How does a small helical protein grip a surface that mixes acidic side chains with greasy ones? The site on this archaeal Archease domain-containing protein posed that problem: a helix carrying both kinds lay beside a strand and a loop with exposed backbone. The starting design was a 63-residue minibinder that laid two helices against it.

Target sequence: MKPFRKYLEEHTADILFQAQAETLGELFEQCALAVEESQVELDGIKPKKKTLITGENKNLDYLLFDFLEDLLVYKDSEQLLFSKFEVDVQEKDGVYSLSCNAYGEKLNPKKHEQKVDVKAITMHLFEVKKEGKLWKAQVLIDI

Starting binder sequence: GEAEEIFERIKRRAEILKKSNSEKALAWLERNRRNFRRYFRENGDEEELEEFERLFEEFLELR

Every structure, and every gain, loss or tie described here, was computed rather than measured.

The first mutant changed binder leucine 17 to tryptophan, and its predicted binding outlook was strongly negative. Leu17, in the first helix, had rested against target Val73, Asp76 and Ser77. With tryptophan, the binder could not be placed reliably on the target. The bulky ring may not have fitted there, and the starting design was kept.

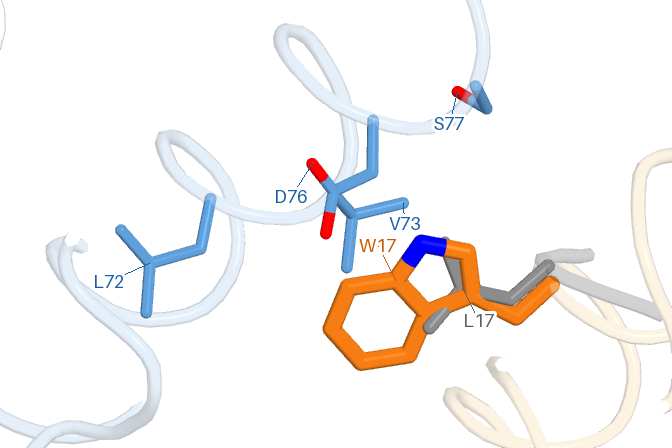
Leucine 17 to tryptophan near target Val73, Asp76 and Ser77, with the old side chain gray, the new one orange and target residues blue. Throughout, dashed lines are the polar contacts of just the one model drawn; the text counts only contacts that most of the models share.

Where binder arginine 13 was changed to lysine and phenylalanine 36 to tryptophan, predicted affinity climbed. Lys13 kept the arginine's salt bridges to target Asp66 and Asp70, its hydrogen bond to the Asp66 backbone and its contact with Val73, and added a bridge to Glu69. In the second helix, Trp36 still lay against target Phe65 and Met123 but also reached Tyr62. Binder Arg31 gained a bridge to target Asp142. Better charge pairing and broader aromatic packing could both have helped, but neither mutation was tried alone. This became the best design so far.

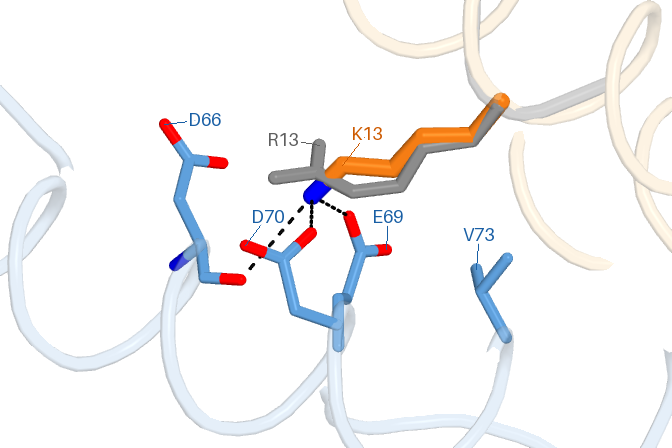
Arginine 13 to lysine, with target Asp66, Glu69, Asp70 and Val73.

Next came binder tryptophan 28 to phenylalanine, which raised predicted affinity over that design. The smaller ring, in the second helix, kept touching target Glu69 but left Val73. Binder Asn32 gained a hydrogen bond to Glu69, and Asn35 one to the target's Met123 backbone, while Arg31 and Asn35 let go of Asp142. Trimming the ring may have let this helix settle more favorably. The mutation was carried forward, and this three-change binder became the best design so far.

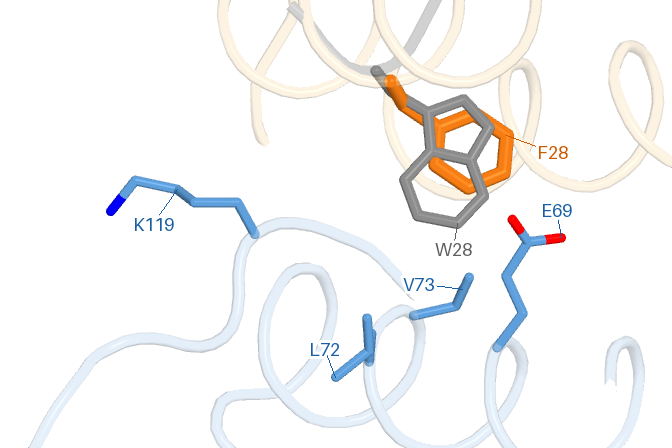
Tryptophan 28 to phenylalanine, with target Glu69, Leu72, Val73 and Lys119.

For binder tyrosine 39 to histidine, the computed verdict was neutral. Histidine, also a polar aromatic, reproduced the hydrogen bond to target Tyr62 and the packing against Tyr62 and Met123, although binder Glu2 lost its own bond to Tyr62. The tie left the best design so far in place.

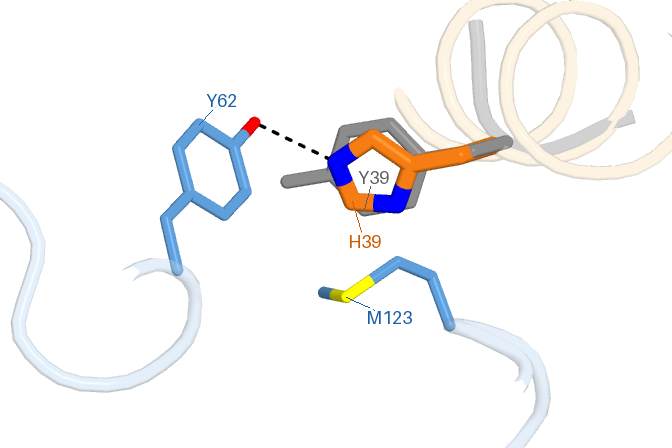
Tyrosine 39 to histidine, with target Tyr62 and Met123.

Pairing binder arginine 31 to histidine with tyrosine 39 to histidine left the predicted interaction about as strong as in the best design so far. His39 again stood in for tyrosine. The shorter His31 touched the target strand at Ala120 but no longer at Lys119, and binder Lys24 found a salt bridge to target Asp117 while nearing the like-charged Lys75. Neither mutation was kept.

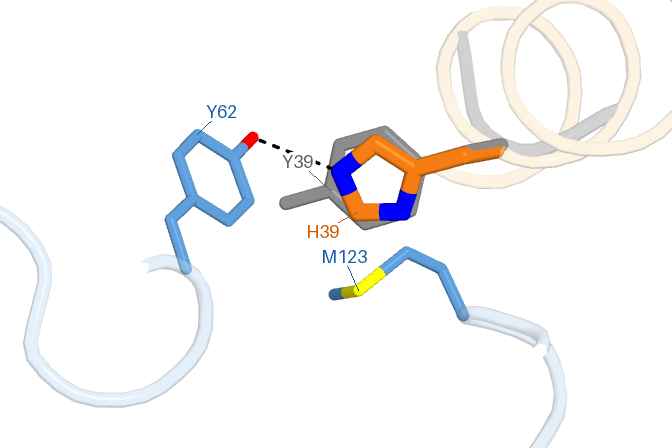
Tyrosine 39 to histidine in the double mutant, with target Tyr62 and Met123.

With binder asparagine 32 to lysine, predicted binding worsened. Lysine replaced the hydrogen bond to target Glu69 with a salt bridge and packing, and bonded to the Ile121 backbone, but binder Asn35 lost its bond to the target's Met123 backbone. That loss, or the cost of stripping water from a charge, may have outweighed the new contacts. Asn32 stayed.

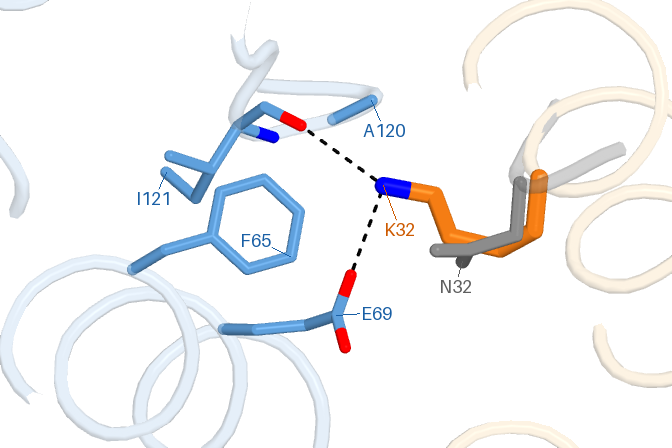
Asparagine 32 to lysine, with target Phe65, Glu69, Ala120 and Ile121.

For binder arginine 9 to lysine together with arginine 31 to lysine, the predicted outlook was neutral. Lys9 held the salt bridge to target Asp66 but dropped the hydrogen bond to the Glu56 backbone. Lys31 kept Ala120, left Lys119 and bridged to Asp142. Conserving the charges apparently sufficed, but the arginines were retained.

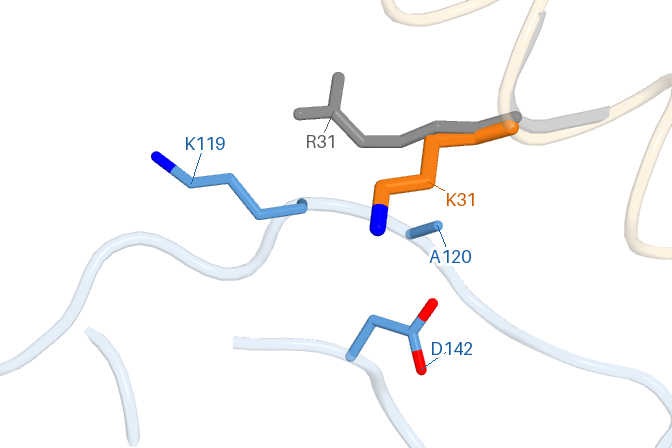
Arginine 31 to lysine, with target Lys119, Ala120 and Asp142.

Where binder alanine 27 became arginine, modelled affinity was preserved. Neither side chain made lasting contact with the target from this spot in the second helix, so the added charge presumably had no partner. It was not adopted.

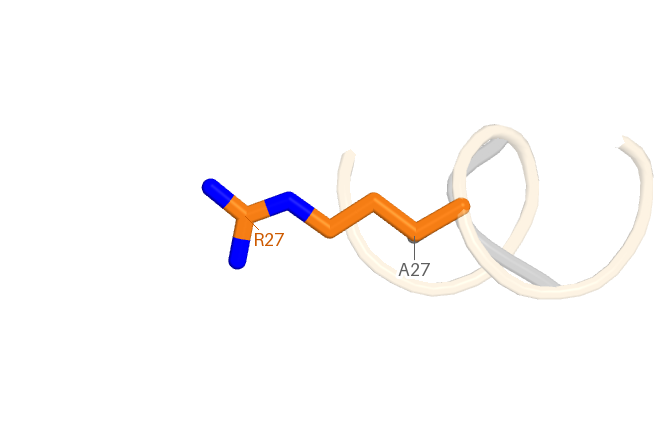
Alanine 27 to arginine, with no target residue near enough to draw.

Another mutant took binder glutamate 23 to glycine, and predicted affinity was neither raised nor lowered. This position also stayed clear of the target before and after. Glycine can destabilize helices, though no penalty showed here, and Glu23 remained.

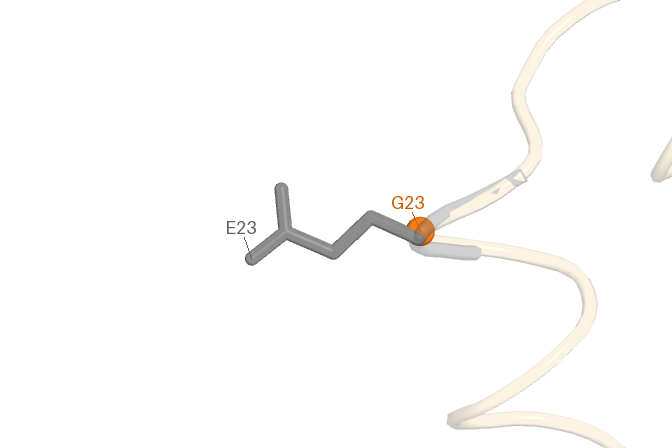
Glutamate 23 to glycine, with no target residue close enough to show.

For binder lysine 13 to methionine with leucine 17 to phenylalanine, the computed verdict was a large loss. Uncharged Met13 touched only target Val73, giving up the bridges to Asp66, Glu69 and Asp70 and the backbone hydrogen bond. Phe17 kept Val73 and Asp76 but lost Ser77, as did binder Ser20. Binder Arg9 shifted from the target's Glu56 backbone toward Asp66 and Glu69. Lost charge pairing and another bulky ring at 17 were both plausible causes, and both mutations were dropped.

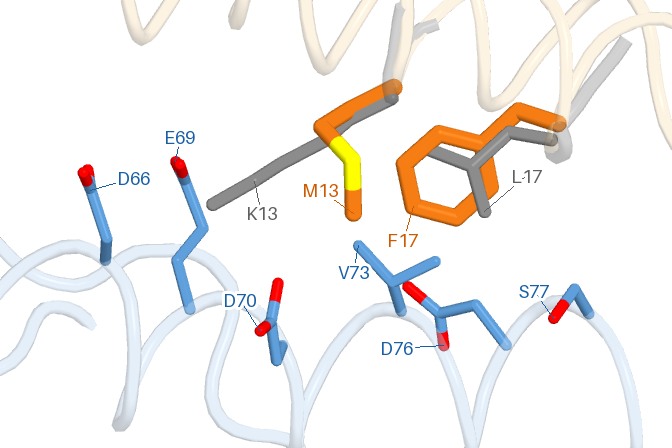
Lysine 13 to methionine and leucine 17 to phenylalanine, along the target helix from Asp66 to Ser77.

The charge reversal of binder lysine 24 to glutamate left the predicted interaction essentially alone. A salt bridge to target Asp76 became a like-charge encounter, and binder Ser20 left target Ser77. Binder Arg34 gained a bridge to target Asp142, which may have compensated, or the original bridge may have been worth little. Lys24 was kept.

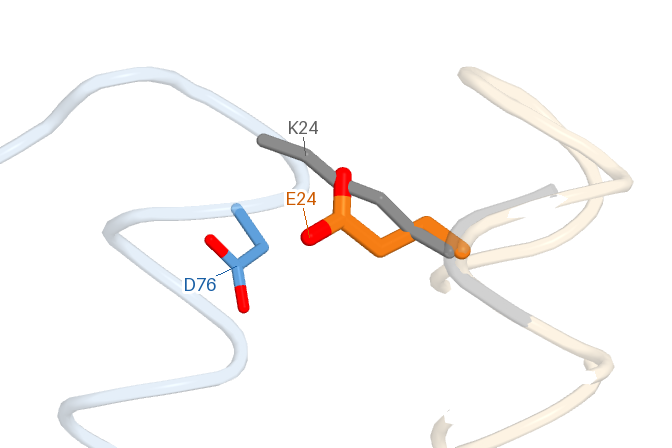
Lysine 24 to glutamate, beside target Asp76.

With binder glutamate 2 to valine, predicted binding held. Glu2 had hydrogen-bonded to target Tyr62 and leaned against it, whereas valine only grazed it. This contact at the helix tip seemed dispensable, but valine offered no reason to switch.

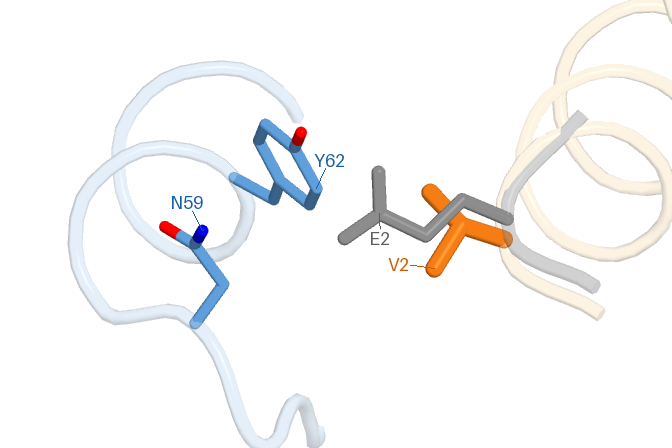
Glutamate 2 to valine, with target Asn59 and Tyr62.

Combining binder glutamate 23 to glycine with arginine 31 to histidine gave a neutral predicted outlook. Gly23 remained out of contact, and His31 this time touched both target Lys119 and Ala120, as arginine had. Binder Lys24 gained a bridge to target Asp117, while binder Arg9 lost its bond to the Glu56 backbone. The pair was set aside.

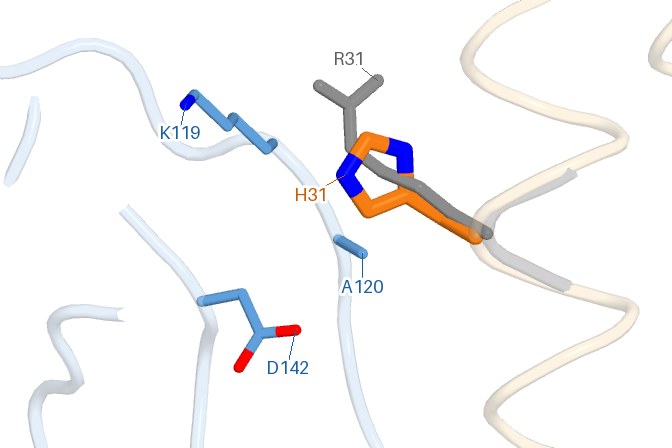
Arginine 31 to histidine, with target Lys119, Ala120 and Asp142.

Where binder serine 20 became aspartate, modelled affinity was about the same. Both small residues lay against target Ser77, and binder Lys24 traded its bridge to target Asp76 for a hydrogen bond to that residue's backbone. The site apparently tolerated the charge, but Ser20 stayed.

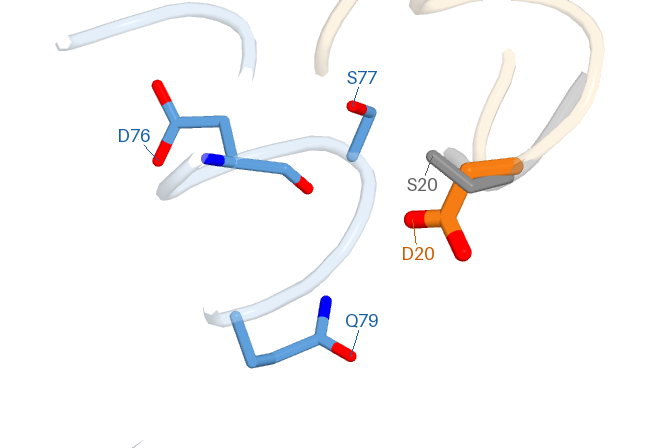
Serine 20 to aspartate, with target Asp76, Ser77 and Gln79.

Changing binder glutamate 2 to tryptophan and phenylalanine 28 to tyrosine lowered predicted affinity sharply. Trp2 touched target Tyr62 without the old hydrogen bond, while Tyr28 added one to Glu69. Binder Glu5 and Lys24 picked up target Asn57 and Asp117, respectively, but binder Asn35 lost Thr122 and the Met123 backbone, and binder Tyr39 stopped packing against Tyr62. Either larger side chain might have displaced the second helix, and neither was kept.

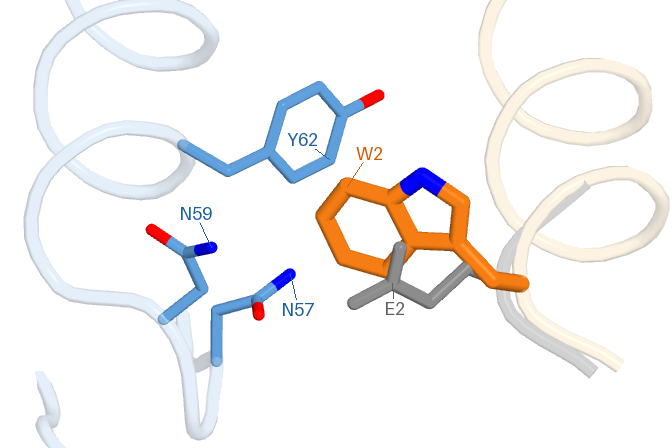
Glutamate 2 to tryptophan, with target Asn57, Asn59 and Tyr62.

For binder arginine 38 to tyrosine with tyrosine 39 to tryptophan, the computed verdict was neutral. Trp39 preserved the contacts with target Tyr62 and Met123, including the hydrogen bond. Tyr38 still lay against target His124, but the hydrogen bonds to it from binder positions 38 and 42 disappeared. Packing may have been enough at this loop, and the pair was not adopted.

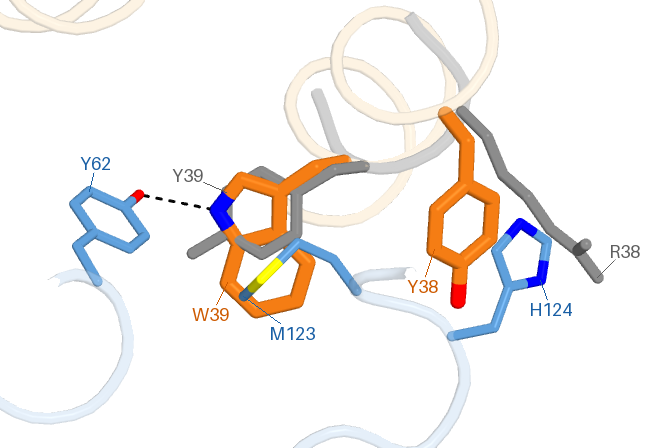
Arginine 38 to tyrosine and tyrosine 39 to tryptophan, with target Tyr62, Met123 and His124.

The best design overall carried arginine 13 to lysine, tryptophan 28 to phenylalanine and phenylalanine 36 to tryptophan. It had a confidently modelled interface and was predicted to bind far better than the start.

Final binder sequence: GEAEEIFERIKRKAEILKKSNSEKALAFLERNRRNWRRYFRENGDEEELEEFERLFEEFLELR

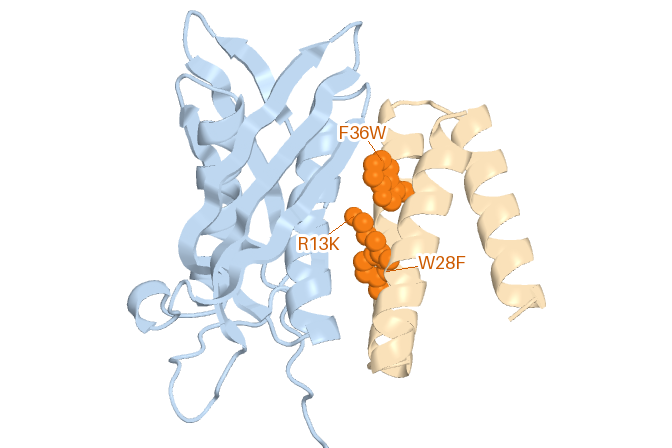
The final complex, with the target pale blue, the binder pale orange and the changed side chains as orange spheres.

Against this target, the predictions favored a positive charge at binder position 13, facing target Asp66, Glu69 and Asp70, and leucine at 17 against Val73. They favored phenylalanine at 28 and, alongside Lys13, tryptophan at 36 over target Tyr62, Phe65 and Met123. Binder Asn32 and Asn35 supplied neutral hydrogen bonds to target Glu69 and the Met123 backbone, while binder position 39 accepted each hydrogen-bonding aromatic tried. Binder positions 20, 23, 24, 27 and 31 tolerated the substitutions made.

The predictions argued against tryptophan at binder position 17 and lysine at 32. They also disfavored Met13 with Phe17, and Trp2 with Tyr28, though only as pairs. A new salt bridge or hydrogen bond was no guarantee of a predicted gain, particularly when binder Asn35 lost its hold on the target backbone.